Biochemist: An arginine on a helix stands out at this site on an ArsR family transcriptional regulator from Rathayibacter. The binder is a nanobody, numbered sequentially rather than by an antibody scheme.

The target is: MSEYVRPANLTEALDRAIDVLGNRVKVAALLALQEGGATGTELAARLGVSQVLVRYHLVALERLGILTVEPPRSEVDVRRRYFHVDRSALACLVDALNVVLSNTSTEMLPIGGASRTSGLGRADRPAR

The starting binder is: QVQLQESGGGLVQPGGSLRLSCAASGDTSNVFSVGWYRQAPGHQRELVAVKIVGSRPRYTESVKGRFTISRDNARKMVYLQMNSLKPEDTAVYYCNAEGFSDDDDDFEPYSYWGQGTQVTVSS

The predicted pose of the binder on its target:
């Protein structure tokens, strides 16, 4: 059986924070980017991780608004983009974990079905 | 460029099983995601199952425990095993792949689609 059930007490914000901050490649990329922007090729080399894997995680973080790219996606025919951390977005993500430390708990009501995948998935992006 | 071709659709009774296949050709070295989507008449295309490099497969809630996405690395094939089929699973099923265009650091992902295969579950 797959891991298709998620505990009912996870809010969407908390689940997203766990998805990012509980992933080794995502966290390693964020740590490496604290010194400044980098390309995915530079990050793959620095982290010792395959380029396809790091590229996926960087794009995933960008789609969540945690990273920005330079030049922006609106510029076409770009051969090299640098990823930068949006520090305020990252701070919000980290703050979502504070409920674990809080002496104020979220009310634990059943929400029907323990898993709410972001079943909308990422939007299709047709080939250019 | 990646090209995708689905097969394995058909007519089946409720409770039955089908196995959909998706053959990938072309340069698949930069593909980070493969998956299945479906579209019923009058509805938007929806995700069914997705497999991203380095992660476990994910499924839409209505198919969890009944559908399984898998790969055959030697054949460059992606499969969707569909068990315990229901009339609401009736749809055109599309294979999807996402990948990067080349080795450049532009990181612009592309999405590739097959033509679709009809699955009909009727009593």
């Amino acid at each position: 059986m797959s891991e298709y059930v998620r505990p009912a007490n996870l809010t969407e914000a908390l689940d997203r924070a766990i998805d990012v901050l509980g992933n080794r490649v995502k966290v390693a990329a964020l740590l490496a980017l604290q010194e400044g922007g980098a390309t995915g090729t530079e990050l793959a080399a620095r982290l010792g991780v395959s380029q396809v894997l790091v590229r996926y995680h960087l794009v995933a973080l960008e789609r969540l608004g945690i990273l920005t790219v330079e030049p922006p996606r609106s510029e076409v025919d770009v051969r090299r983009r640098y990823f930068h951390v949006d520090r305020s977005a990252l701070a919000c993500l980290v703050d979502a974990l504070n409920v674990v430390l809080s002496n104020t708990s979220t009310e634990m009501l059943p929400i029907g079905g323990a898993s709410r995948t972001s079943g909308l998935g990422r939007a299709d992006r047709p080939a250019r | 460029q990646v090209q995708l071709q689905e097969s394995g659709g058909g007519l089946v009774q409720p409770g039955g099983s089908l196995r959909l296949s998706c053959a990938a050709s072309g340069d698949t070295s930069n593909v980070f995601s493969v998956g299945w989507y479906r579209q019923a008449p009058g509805h938007q295309r929806e995700l069914v199952a997705v497999k991203i490099v380095g992660s476990r497969p994910r499924y839409t809630e209505s198919v969890k425990g009944r559908f399984t996405i898998s790969r055959d690395n030697a054949r460059k094939m992606v499969y969707l095993q569909m068990n315990s089929l229901k009339p609401e699973d009736t749809a055109v099923y599309y294979c999807n792949a996402e990948g990067f265009s080349d080795d450049d650091d532009d990181f612009e992902p592309y999405s590739y689609w097959g033509q679709g295969t009809q699955v009909t579950v009727s009593s």

Structural biologist: All the structures and changes in binding here come from computation, not measurement.

Biochemist: Following V53D/S111Q, how does the binder compare with the starting design?

Structural biologist: It is predicted to bind worse. The mutations add a charge to CDR2 and a longer polar side chain to CDR3, but neither design has a reliable pose, so contacts cannot explain the loss.

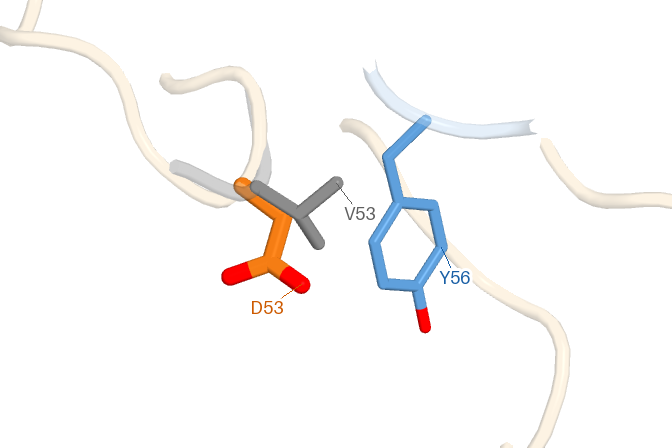
V53D near target Y56, with the old binder overlaid on the new pose, the old side chain gray, the new one orange and target residues blue. Only one of the repeated predictions is pictured each time, with dashes for its possible hydrogen bonds; the discussion ignores those that don't recur across predictions.

Biochemist: Does F32S/G54P retain, exceed or fall short of the starting design's binding?

Structural biologist: It falls short in the prediction. CDR1 loses an aromatic ring and CDR2 a flexible glycine. The placement remains uncertain, and so does the cause.

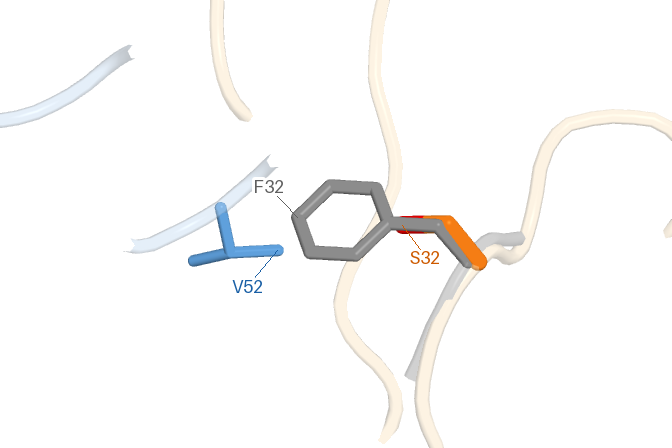
F32S near target V52, with the old binder overlaid on the new pose.

Biochemist: Would V53I/F107T compromise the hold on the target?

Structural biologist: Unlikely; the predicted hold tightens greatly, making this the running best. A credible pose emerges, with I53 in CDR2 against target V52 and L53. In CDR3, T107 rests on target R55 and F83, and its backbone hydrogen-bonds to target R73. The smaller threonine may let this acidic loop settle among the arginines, though either mutation could be responsible.

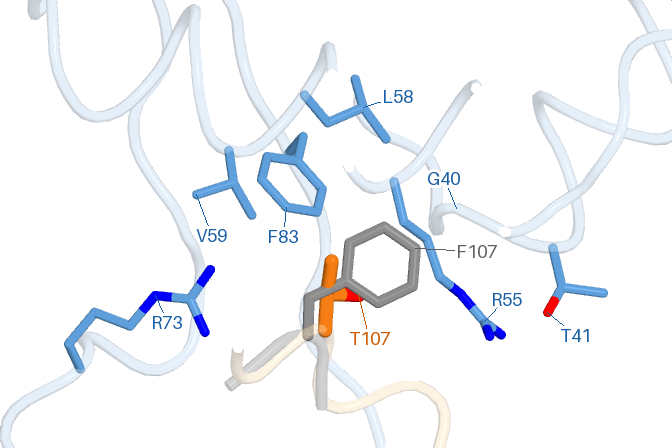
F107T among target R55, R73 and F83.

Biochemist: After adding Y59F/D105T, does binding go down?

Structural biologist: Yes, predicted binding drops sharply, and the pose becomes uncertain. Y59 in CDR2 only grazes the target's N-terminus. D105 in CDR3, however, hydrogen-bonds to target T39 and T41, forms a salt bridge with target R55, and pairs its backbone with target R79 and R81. Losing that carboxylate is the likelier cause.

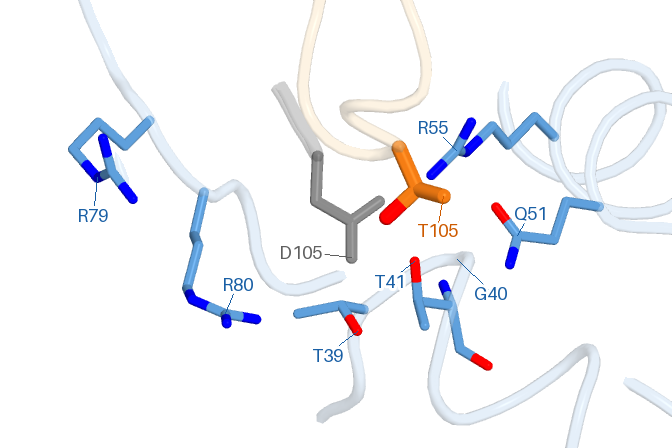
D105T overlaid on the earlier pose, near target T39, T41 and R55.

Biochemist: Does S29H/S101Q weaken or strengthen the association?

Structural biologist: It weakens it greatly in the model. Position 29 in CDR1 brushes target V52 either way, and position 101 in CDR3 gives up a faint contact with target R55. The damage may be indirect: despite new contacts elsewhere, binder D105 loses its salt bridge, and binder D106 and T107 lose backbone hydrogen bonds.

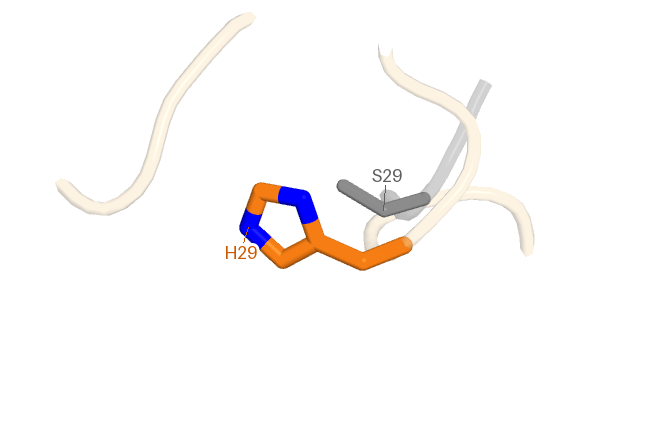
S29H, with no target residue near enough to draw.

Biochemist: Is F100Y/D105H worse at binding than the running best?

Structural biologist: Yes, it is predicted to be far worse, with no dependable pose. F100 in CDR3 lies against target R55, Y56 and V59, where an added hydroxyl might fit poorly, and histidine lacks the negative charge of binder D105. Their effects cannot be separated.

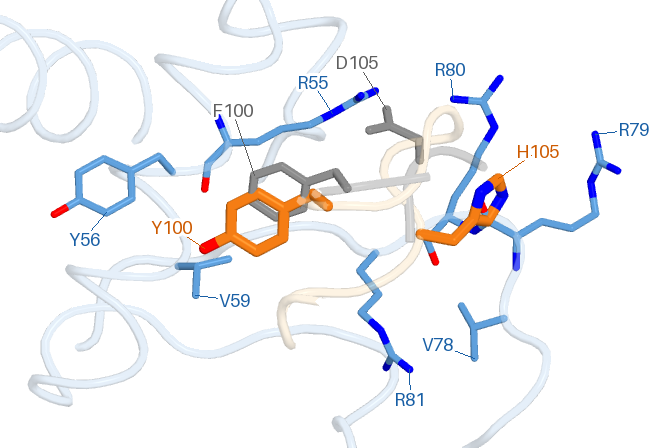
F100Y/D105H overlaid on the earlier pose, near target R55, Y56, V59 and R80.

Biochemist: Following D105T/T107I, how does binding compare with the running best?

Structural biologist: It is computed to be much worse. The pose shifts, and binder T105 touches target V76 in place of the aspartate's polar network, while binder I107 meets target V59, R63 and R73. A new salt bridge from binder E108 to target R63 apparently cannot compensate.

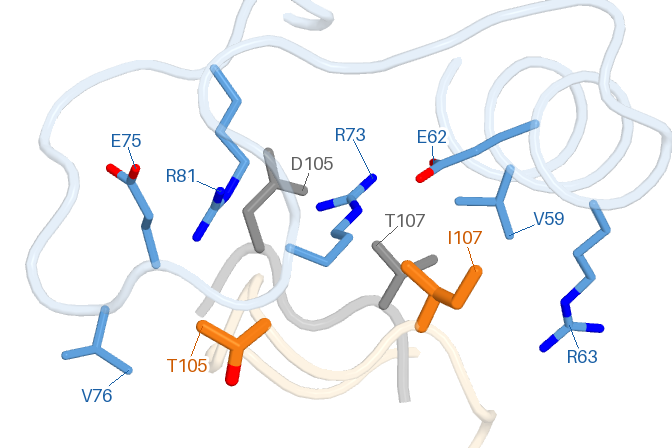
D105T/T107I near target V59, R63, R73 and V76, with the old binder overlaid on the new pose.

Biochemist: Does E98Q/D105Q retain, exceed or fall short of the running best?

Structural biologist: Its predicted binding falls short. Position 98 in CDR3 makes no lasting contact in either form. Binder Q105 touches target R79 and keeps a backbone bond to target R81, but loses target T39, T41 and R55. A longer, neutral amide seems a poor substitute for aspartate.

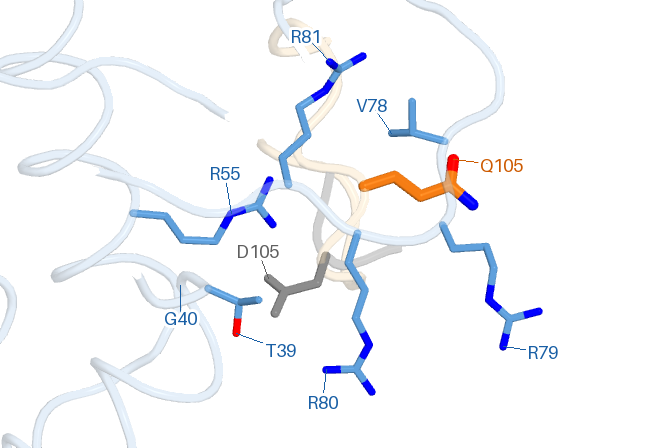
D105Q near target T39, R55, R79 and R81.

Biochemist: Would I53N/D105W compromise the hold?

Structural biologist: Yes, severely, according to the prediction, and no clear pose remains. Asparagine makes a hydrophobic CDR2 contact polar, while tryptophan puts a bulky ring where the small carboxylate fits. Both could contribute.

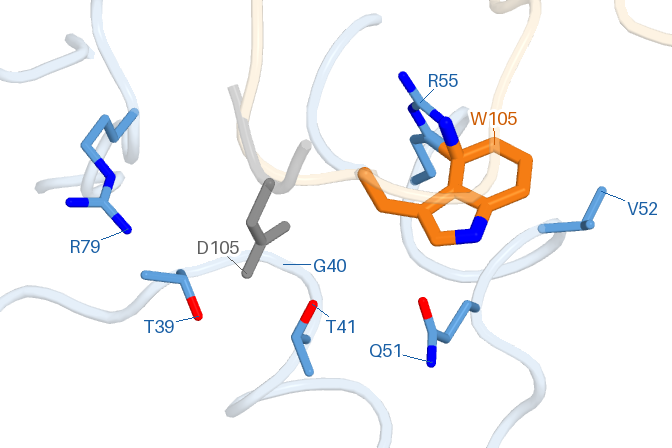
D105W near target T39, T41 and R55.

Biochemist: After R56S/P109V, does binding go down?

Structural biologist: No, predicted binding goes up, and this becomes the running best. Before and after, position 56 in CDR2 only skims target Y4, and position 109 in CDR3 skims target V59 and R63. Binder I53 leaves target V52, but binder T107 gains a hydrogen bond to target R73, and binder E108 a salt bridge with target R81. Removing proline may let CDR3 adjust, or removing arginine may suit this basic surface.

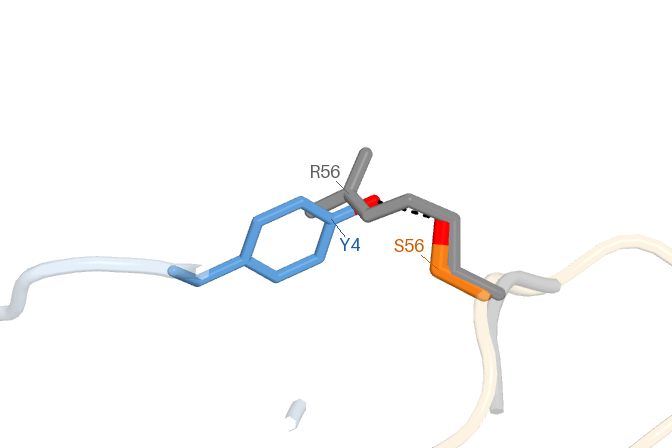
R56S beside target Y4.

Biochemist: Does D106N/T107P weaken or strengthen the association?

Structural biologist: It greatly weakens the modelled association, leaving the pose unresolved. In the running best, binder D106 bonds through its backbone to target R73, R79 and R81. Proline next door could distort that stretch, and it also removes the threonine hydroxyl that can bond to target R73.

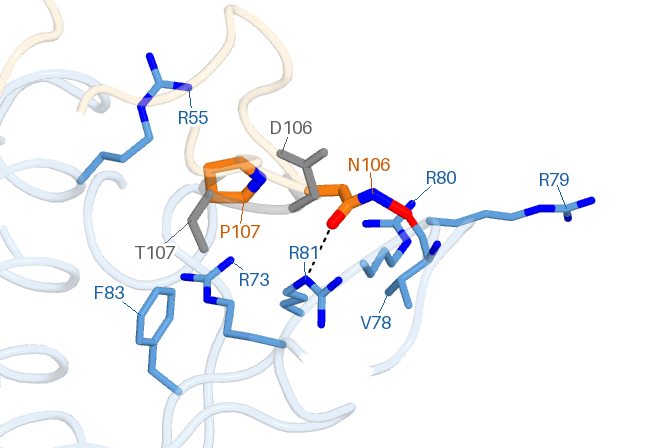
D106N/T107P near target R73, R79, R81 and F83.

Biochemist: Is I53Y/T107Y worse at binding than the running best?

Structural biologist: Yes, it is predicted to be worse. Binder Y107 still lies against target R55 and F83 and reaches target G40, but loses the side-chain bond to target R73. Binder position 53 trades target L53 for Y56. The larger rings may drive the accompanying shift in pose, in which binder D105 loses its salt bridge.

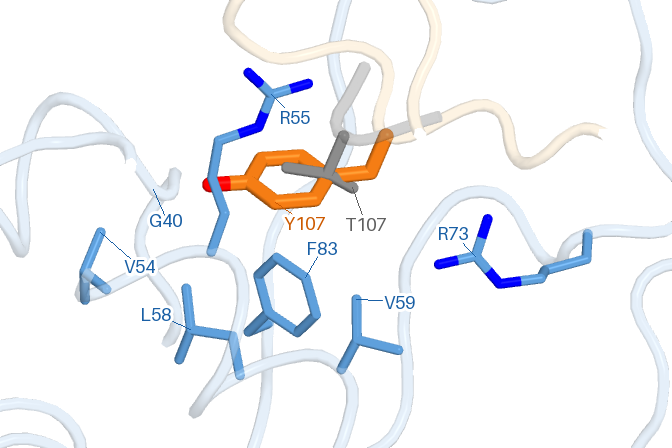
T107Y among target G40, R55, R73 and F83.

Biochemist: Following S33T/F100I, how does the binder compare with the running best?

Structural biologist: It is expected to bind far worse. Binder I100 keeps target R55 and Y56 but loses the ring's contacts with target V52 and V59, and the pose moves. T33 in CDR1 adds only a glancing touch on target R63. Isoleucine probably covers this patch too poorly, though its effect is not isolated.

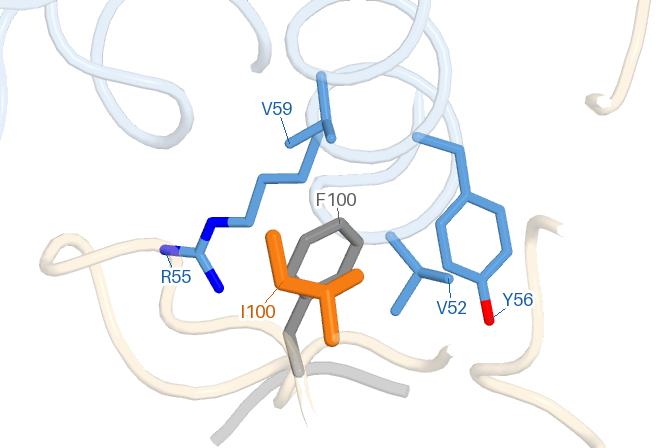
F100I near target V52, R55, Y56 and V59.

Biochemist: Does I53K/D104S retain, exceed or fall short of the running best?

Structural biologist: It falls short in predicted binding. Serine in CDR3 gives up the aspartate's salt bridge with target R79, and binder K53 sits on target Y56 instead of L53. As the pose shifts, binder D105 also loses its salt bridge. Making the binder more positive plausibly works against it here.

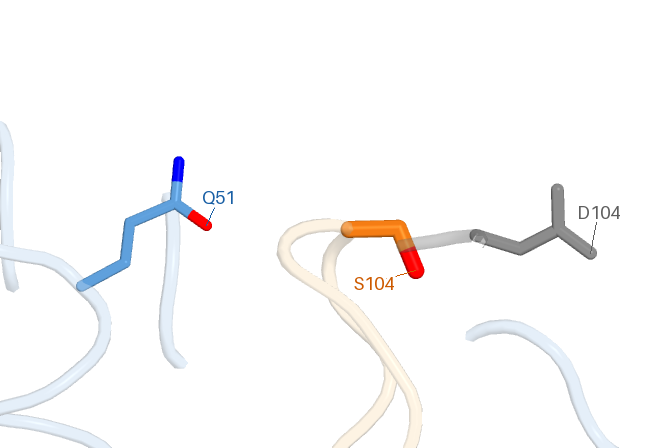
D104S near target Q51, with the old binder overlaid on the new pose.

Biochemist: Would S56F/D106S compromise the hold?

Structural biologist: Unlikely; the hold is predicted to tighten, and both mutations are kept. Where binder S56 hardly reaches target Y4, F56 nestles against target Y4, D15, I18 and D19, with a backbone bond to that last aspartate. Binder S106 preserves the backbone bonds at its position and leans on target R79. The pose shifts, trading some contacts for others, including binder F32 on target V59. The new aromatic packing probably helps, but serine may share the credit.

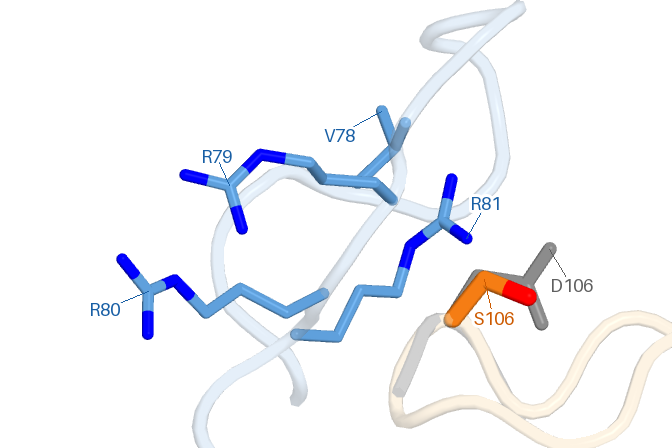
D106S beside target V78, R79, R80 and R81.

Biochemist: Which design is best overall?

Structural biologist: The one carrying V53I/R56F/D106S/F107T/P109V, which has a confidently modelled interface and is predicted to bind far better than the start.

Its sequence is: QVQLQESGGGLVQPGGSLRLSCAASGDTSNVFSVGWYRQAPGHQRELVAVKIIGSFPRYTESVKGRFTISRDNARKMVYLQMNSLKPEDTAVYYCNAEGFSDDDDSTEVYSYWGQGTQVTVSS

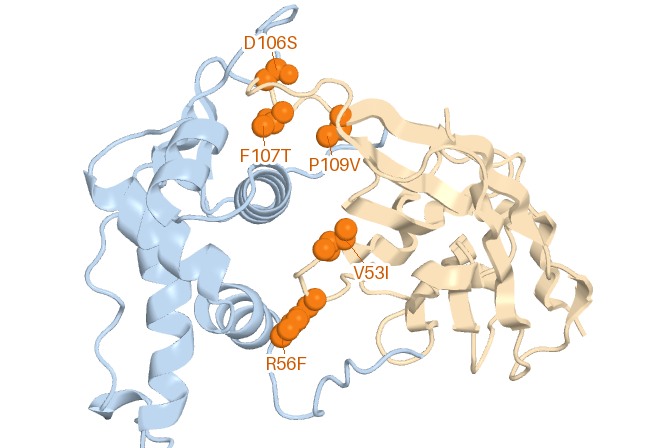
The final complex, with the target pale blue, the binder pale orange and side chains that differ from the start as orange spheres.

Biochemist: What does this target want from a binder?

Structural biologist: The predictions favor an acidic CDR3 fitted among the target's arginines. Binder D105 supplies a short carboxylate for target T39, T41 and R55; every variant replacing it fares worse, though always alongside another mutation. Binder E98, D103 and E108 pair with target R63, R55 and R81, respectively. Position 106 works mainly through its backbone and need not be acidic, while 107 suits a small threonine and 100 a phenylalanine.

In CDR2, they favor hydrophobic packing from I53 and F56, with binder R58 meeting the target's acidic E12, D15 and D19, so charge should match locally. They argue against proline or bulk at binder position 107, polar replacements at 53, losing the ring at 100, and mutations that pull binder D105 away from target R55.